# Side-chain substitutions in a nanobody against a Microvirga DUF6894 protein

How does a binder cover greasy side chains when charged groups lie right beside them? Burying nonpolar surface is generally favorable, but taking water away from a charge is costly unless a polar partner replaces it. This site on a DUF6894 domain-containing protein from Microvirga poses both problems at once.

Target sequence: MPLYFLHIRNGDKLEIDPDGMELPDQDAALIEALKVARELLDEVADLGRDAVIEIADGTGETVLTVPFSDAVRPH

Starting nanobody (VHH) sequence: QLQLVESGGGLVQAGGSLRLSCTASGSEAYMGWFRQGPGKEREFVASIGLFLGSTYYVDSVKGRFTISRDNAKNTLYLQMNSLKSEDTAVYYCAASGNNPYEDYDHWGKGTRVTVSS

Folding the sequences together gives this model.
């Protein structure tokens, strides 16, 4: 399965994911990114409002960008 | 400007332990420690990421040094165990916006560590 990396961008700061995760496709990577974002929102009180997860593939190219705001429970 | 202030350096016998602290006035994606020994170039020692908490070490300190951070105090720590004379250096706290190993553009003034045999 392809590797995807879930990097965290907060403004002009970028924290890279050194390990990555084997996921079957980009749809799975999106689902995982939303799950990770929710976990960080629950655990980190000082998370920037404009933070995003940049999903990169094995070549290092960003294939999706997921705002943390998309992980907030709508209900 | 981000300000970084190191403390905890001193004289210690080989095999001993020392804990360095670095207090920061703000945050970056990565904070880390570098060191410069006598007659040597500054080298990377360890770093830690803000959100993921991933830790990075130069091979020569793996298993002996532990980097950690207290987010509430905005303070970075380096626990140094099993110290060797080759660890003698000025240790610098540094911060980078985007890379765990390079592009460190904020630096402290350093704290001196001397390991005697």
């Amino acid at each position: 399965m392809p590797l995807y990396f879930l990097h965290i961008r907060n403004g002009d700061k970028l924290e890279i994911d050194p390990d990555g995760m084997e996921l079957p496709d980009q749809d799975a990577a999106l689902i995982e990114a939303l799950k990770v974002a929710r976990e960080l929102l629950d655990e980190v009180a000082d998370l920037g409002r404009d933070a995003v997860i940049e999903i990169a593939d094995g070549t290092g190219e960003t294939v999706l960008t997921v705002p943390f705001s998309d992980a907030v429970r709508p209900h | 400007q981000l300000q970084l202030v190191e403390s905890g350096g001193g004289l210690v016998q080989a095999g001993g332990s020392l804990r360095l602290s670095c207090t920061a006035s703000g945050s970056e994606a990565y904070m880390g420690w570098f060191r410069q020994g006598p007659g040597k170039e500054r080298e990377f020692v360890a770093s830690i990421g803000l959100f993921l908490g991933s830790t990075y070490y130069v091979d020569s300190v793996k298993g002996r040094f532990t980097i950690s951070r207290d987010n509430a105090k905005n303070t970075l720590y380096l626990q140094m165990n099993s110290l060797k004379s080759e660890d003698t250096a000025v240790y610098y706290c540094a911060a980078s916006g985007n890379n765990p190993y390079e592009d460190y553009d904020h630096w402290g003034k350093g704290t001196r560590v001397t390991v005697s045999s």

Residues are numbered sequentially along each chain, without an antibody numbering scheme. All structures and binding changes here are computed, and none is confirmed by measurement.

The target's strands present Leu6 and Ile8 alongside Lys13 and Glu15. Its helical surface supplies Leu40, Glu43 and Val44, and its loops add Pro18, Asp46 and Leu47. In the starting binder, the backbone of CDR2 residues 50 to 52 hydrogen-bonds to target Glu15, while CDR1 residues 28 to 30 lie along the target strand carrying it.

Each design is made from, and compared with, the best sequence so far, called the parent sequence.

## L52F

The predicted effect of L52F is to reduce target engagement relative to the parent sequence. Binder Leu52 rests against target Ile8, Glu15 and Asp17, whereas the phenylalanine design cannot be placed reliably. A rigid ring may be harder to accommodate in this version of the loop. Leucine stays.

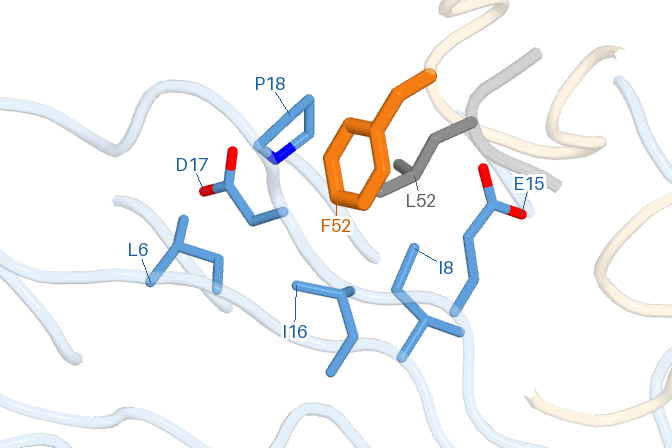
L52F near target Ile8, Glu15 and Asp17, with the old side chain gray, the new one orange and target residues blue. Throughout, dashed lines are the polar contacts of just the one model drawn; the description keeps to bonds found in a majority of the models.

## G97I

Taken on its own, G97I appears binding-neutral in the prediction. Binder Gly97, in CDR3, forms a backbone-to-backbone hydrogen bond with target Leu14. Isoleucine keeps that bond and adds contact with target Asp12 and Lys13, but these charged neighbors probably offer little hydrophobic reward. Glycine is retained.

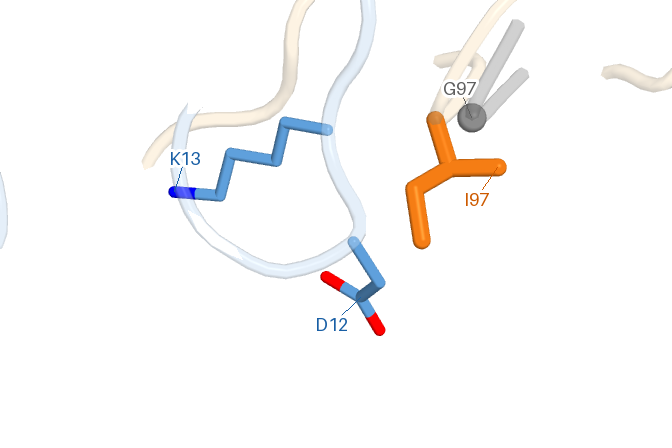
G97I beside target Asp12 and Lys13.

## Y30W+F51H

One would expect Y30W+F51H to bind much more weakly than the parent sequence. Binder Tyr30 touches target Glu15 and hydrogen-bonds to the backbone of target Ile16, while binder Phe51 covers target Ile8, Val44 and Leu47. The new design has no dependable binding geometry and is dropped. Tryptophan lacks the tyrosine hydroxyl and histidine brings polarity to a greasy patch, so either could be responsible.

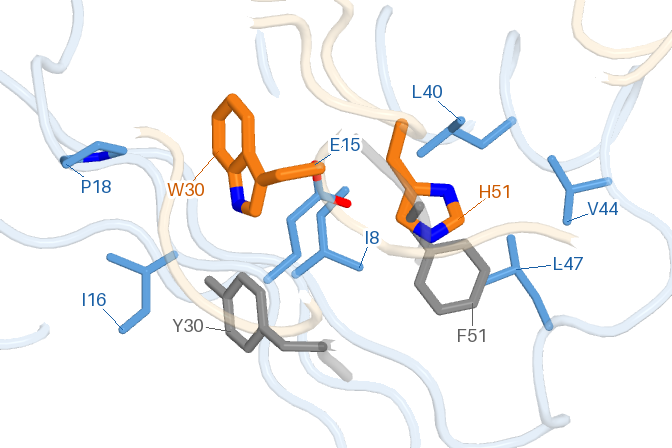
Y30W+F51H with target Ile8, Glu15, Ile16, Val44 and Leu47.

## L52K+P100V

With L52K+P100V, predicted affinity falls sharply, and the parent sequence stands. No reliable complex emerges. Lysine would put a charge where binder Leu52 meets target Ile8, which may cost more than nearby acids repay. Binder Pro100 has no consistent target contact, but replacing it could alter the shape of CDR3.

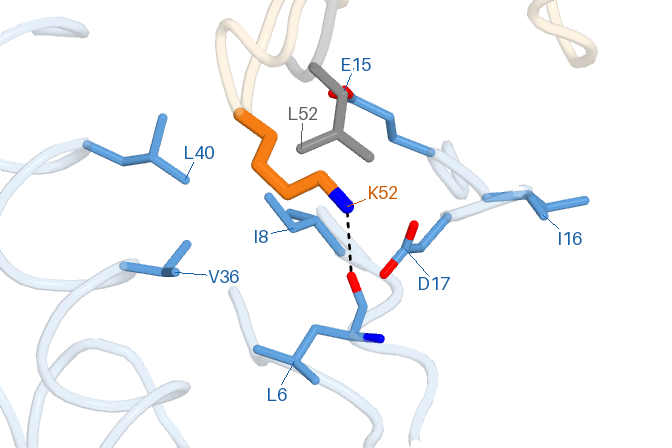
L52K among target Leu6, Ile8, Glu15 and Asp17.

## F51I+Y56L

For F51I+Y56L, computed target engagement is comparable to that of the parent sequence. Binder Ile51 keeps the backbone bond to target Glu15 and the packing against Ile8 and Val44, and it meets target Leu40 and Glu43 instead of Leu47. Binder Leu56 loses tyrosine's contact with target Pro18, while binder Asn71 gains a hydrogen bond to target Glu43. Gains and losses may cancel, and the pair is not adopted.

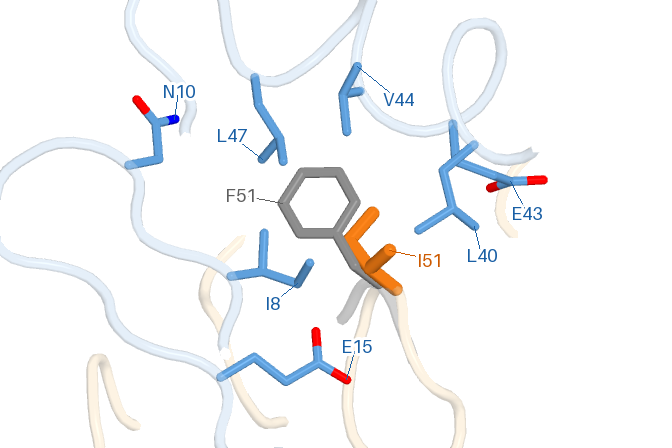
F51I with target Ile8, Leu40, Glu43, Val44 and Leu47.

## F51R+Y56W

Taken together, F51R+Y56W appear to strongly disfavor binding in the model, and both are discarded. The design finds no convincing position on the target. Arginine probably pays heavily to shed water among target Ile8, Val44 and Leu47, although a bulkier ring at binder position 56, beside target Pro18, could also interfere.

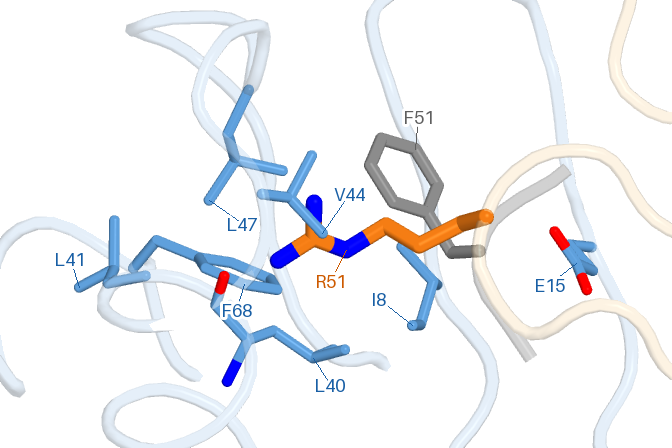
F51R laid onto the parent sequence's pose, near target Ile8, Leu40, Val44 and Leu47.

## L50R+L52F

The L50R+L52F design is expected to bind about as tightly as the parent sequence, which is kept. Binder Arg50 preserves the backbone bond to target Glu15 and adds a salt bridge to target Asp46. Binder Phe52 extends leucine's contacts to target Ile16 and Pro18, while binder Tyr56 loses its own contact with that proline. Since L52F alone is unfavorable, arginine seems to compensate, perhaps by anchoring the loop.

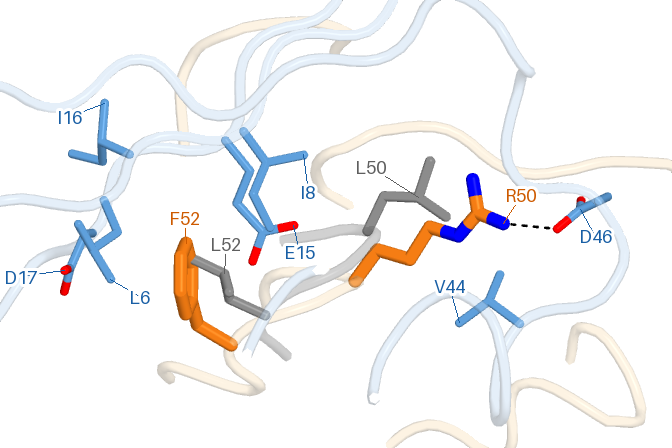
L50R+L52F with target Ile8, Glu15, Ile16 and Asp46.

## L52F+S54N

With L52F+S54N, modelled affinity drops steeply, and neither substitution is kept. Binder Ser54 normally sits against target Pro18, and the larger asparagine may crowd that spot, compounding the cost of phenylalanine. The complex is too uncertain to confirm this.

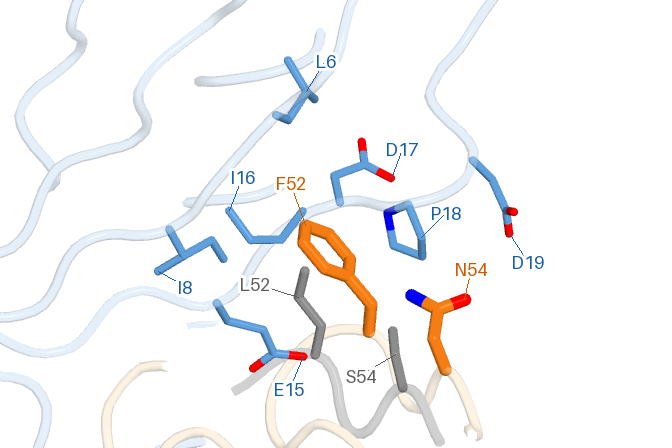
L52F+S54N near target Glu15, Asp17, Pro18 and Asp19.

## L50R+G53K

The predicted effect of L50R+G53K is improved target engagement. Binder Arg50 again forms the salt bridge to target Asp46 that leucine cannot. Binder Gly53 only grazes target Glu15, whereas lysine reaches target Glu43 for another salt bridge. Matching these acids plausibly explains the gain, though the share of each substitution is unknown. This design becomes the parent sequence.

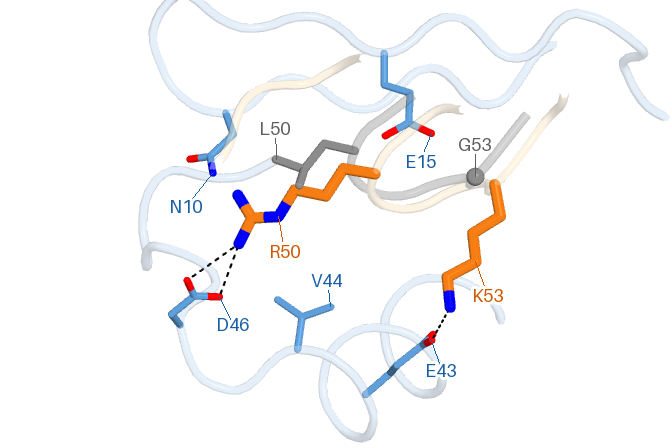
L50R+G53K with target Glu15, Glu43 and Asp46.

## F51I+L52Y

As a pair, F51I+L52Y appear to strongly favor binding in the prediction. Binder Ile51 retains phenylalanine's packing against target Ile8, Leu40 and Leu47, though not Glu15 or Val44. Binder Tyr52 keeps leucine's contacts, adds target Ile16 and hydrogen-bonds to the backbone of target Leu6. Both backbone bonds to target Glu15 persist. Tyrosine may suit this spot because its ring packs while its hydroxyl finds a polar partner. Both substitutions are carried forward.

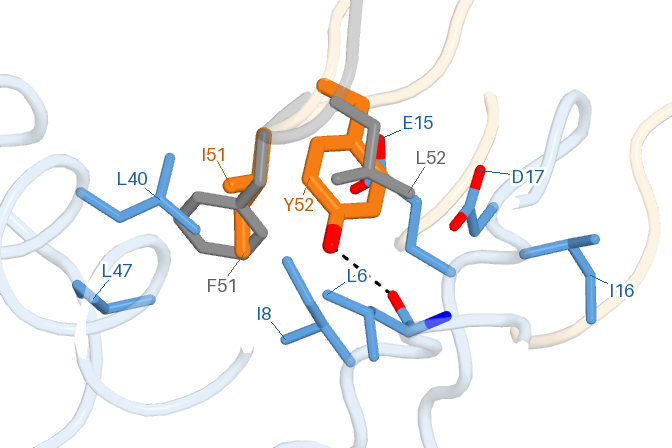
F51I+L52Y among target Leu6, Ile8, Glu15, Leu40 and Leu47.

## I51Q+Y52N

One would expect I51Q+Y52N to bind far more weakly than the parent sequence, which remains in place. No trustworthy bound arrangement is found. Amides are probably poor replacements for the nonpolar surface against target Ile8 and Leu40, and asparagine is likely too short to reach the backbone of target Leu6.

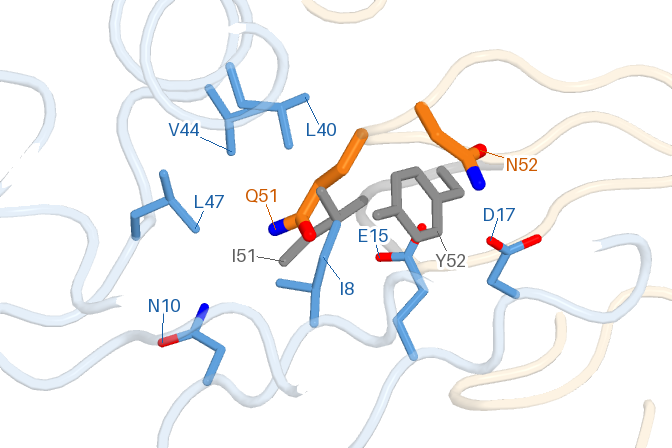
I51Q+Y52N near target Ile8, Glu15, Leu40 and Leu47.

## S27Q

With S27Q, predicted affinity stays about where it was. Binder Ser27 makes a backbone hydrogen bond to target Lys13, whereas glutamine merely brushes target Lys13 and Asp46. The lost bond apparently contributes little, as is common when water can take a partner's place. Serine stays.

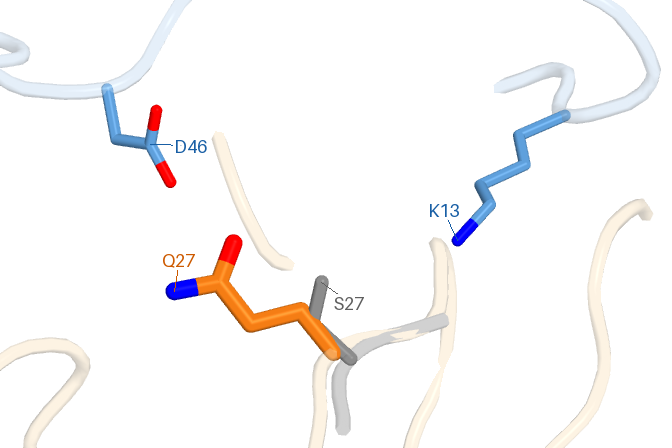
S27Q beside target Lys13 and Asp46.

## S27E+Y30L

For S27E+Y30L, computed target engagement is greatly reduced, and the pair is rejected. The binder's placement becomes uncertain. Leucine cannot reproduce a side-chain hydrogen bond from binder position 30 to the backbone of target Ile16. Binder Glu27 might also be repelled by target Asp46, despite having target Lys13 nearby. This design cannot separate the two effects.

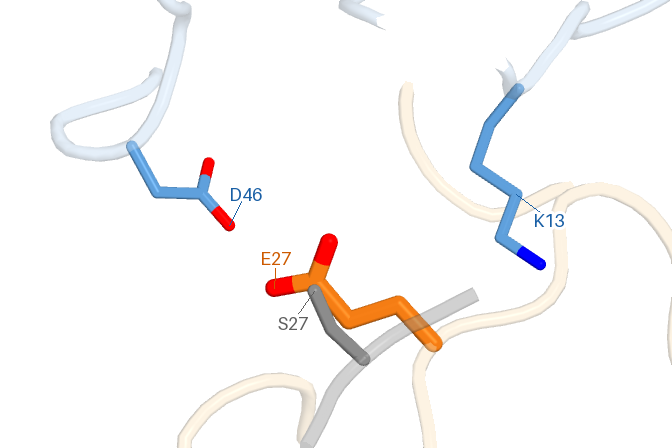
S27E with target Lys13 and Asp46.

## A29F

On its own, A29F appears to favor binding in the model. Binder Ala29 scarcely reaches target Lys13, Leu14 and Glu15. Phenylalanine lies against these and extends to target Ile8, Asn10 and Leu47. Filling this space seems to outweigh losing the backbone bond from binder Ser27 to target Lys13. Phe29 joins the parent sequence.

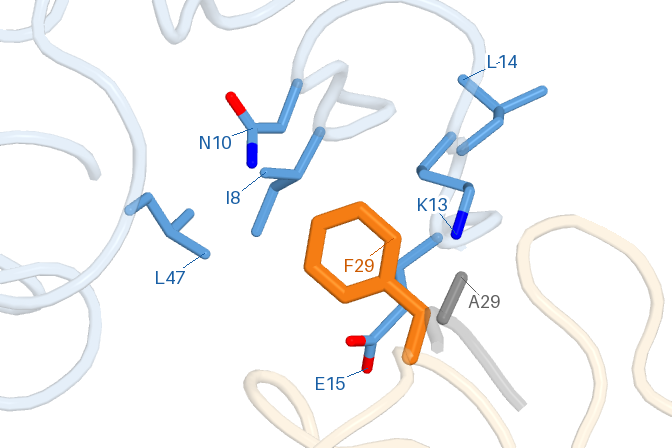
A29F among target Ile8, Asn10, Lys13, Leu14, Glu15 and Leu47.

## F29L+R50W

The F29L+R50W design is expected to bind more weakly than the parent sequence and is set aside. Binder Leu29 keeps most of the ring's contacts but misses target Ile8. Binder Trp50 trades the salt bridge with target Asp46 for contact with target Leu47 and a hydrogen bond to the backbone of target Glu43. Among other shifts, binder Glu28 loses its salt bridge to target Lys13, which gains a bond to the backbone of binder Ser96. The new contacts apparently do not repay the lost packing and charge pairing.

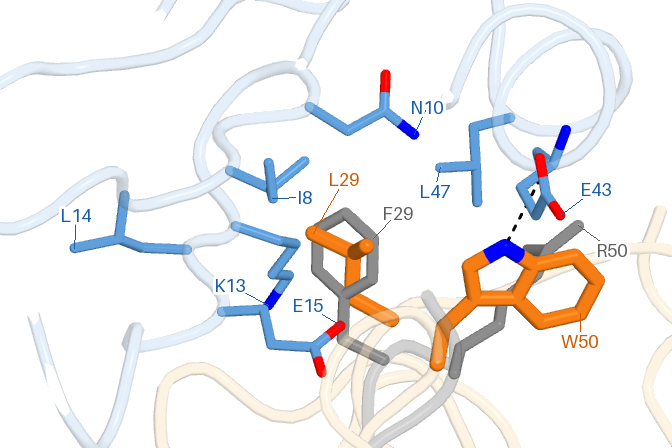
F29L+R50W with target Ile8, Lys13, Glu43 and Leu47.

## Y52F

With Y52F, predicted affinity falls. Removing just the hydroxyl eliminates the hydrogen bond to the backbone of target Leu6. The ring exchanges target Leu40 for Ile16, and binder Ile51 loses contact with target Ile8 and Val44. Gains elsewhere, including a bond from binder Arg50 to the backbone of target Glu43, seem insufficient. The hydroxyl therefore probably helps seat the whole loop, and tyrosine is retained.

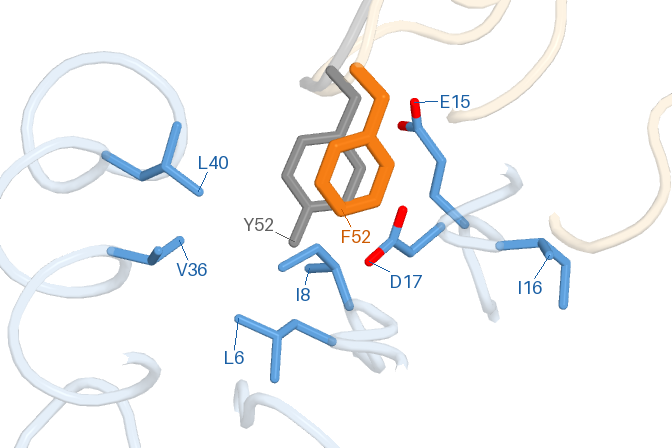
Y52F near target Leu6, Ile8, Ile16 and Leu40.

## E28F+F29N

The modelled effect of E28F+F29N is a large reduction in target engagement. Binder Phe28 gives up glutamate's salt bridge to target Lys13 and finds no lasting contact. Binder Asn29 touches only that lysine, as binder Asn98 now does too. Both the missing charge pair and the loss of broad aromatic packing could contribute, and the parent sequence is unchanged.

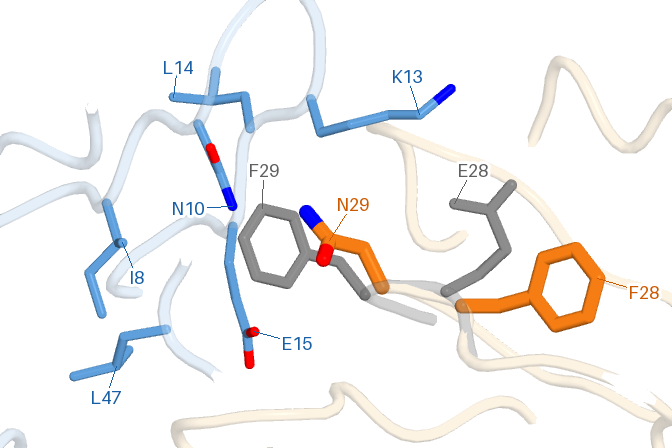
E28F+F29N with target Ile8, Asn10, Lys13 and Leu47.

## What this target wants from a binder

The best design carries A29F+L50R+F51I+L52Y+G53K. It has a confidently modelled interface and is predicted to bind far better than the starting nanobody.

Final sequence: QLQLVESGGGLVQAGGSLRLSCTASGSEFYMGWFRQGPGKEREFVASIGRIYKSTYYVDSVKGRFTISRDNAKNTLYLQMNSLKSEDTAVYYCAASGNNPYEDYDHWGKGTRVTVSS

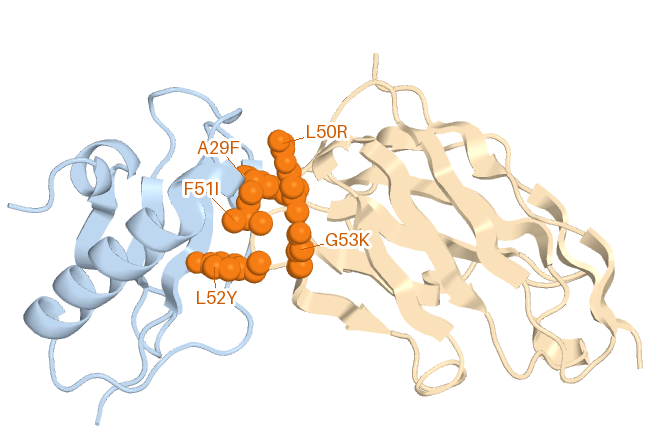
The whole final complex, with the target pale blue, the binder pale orange and side chains that differ from the start as orange spheres.

The predictions favor a binder whose backbone at positions 50 to 52 hydrogen-bonds to target Glu15 while nearby side chains cover the nonpolar surface around target Ile8. That means a hydrophobic residue such as isoleucine at binder position 51, phenylalanine at 29, and tyrosine at 52, where the hydroxyl reaches the backbone of target Leu6.

Around this core, the favored designs pair binder Glu28 with target Lys13 and binder Arg50 with target Asp46. The role of binder Lys53 is less certain, since its salt bridge is absent from the final model. Binder Tyr30 and Gly97 bond to the target backbone, and binder Ser54 and Tyr56 rest against target Pro18.

The predictions argue against charged or amide side chains at binder positions 51 and 52, smaller residues at 29, and replacement of Tyr30, although much of that evidence comes from paired substitutions. Extra bulk at binder positions 27 and 97 brings no predicted gain, so added size seems most useful where it reaches nonpolar surface or a matching polar partner.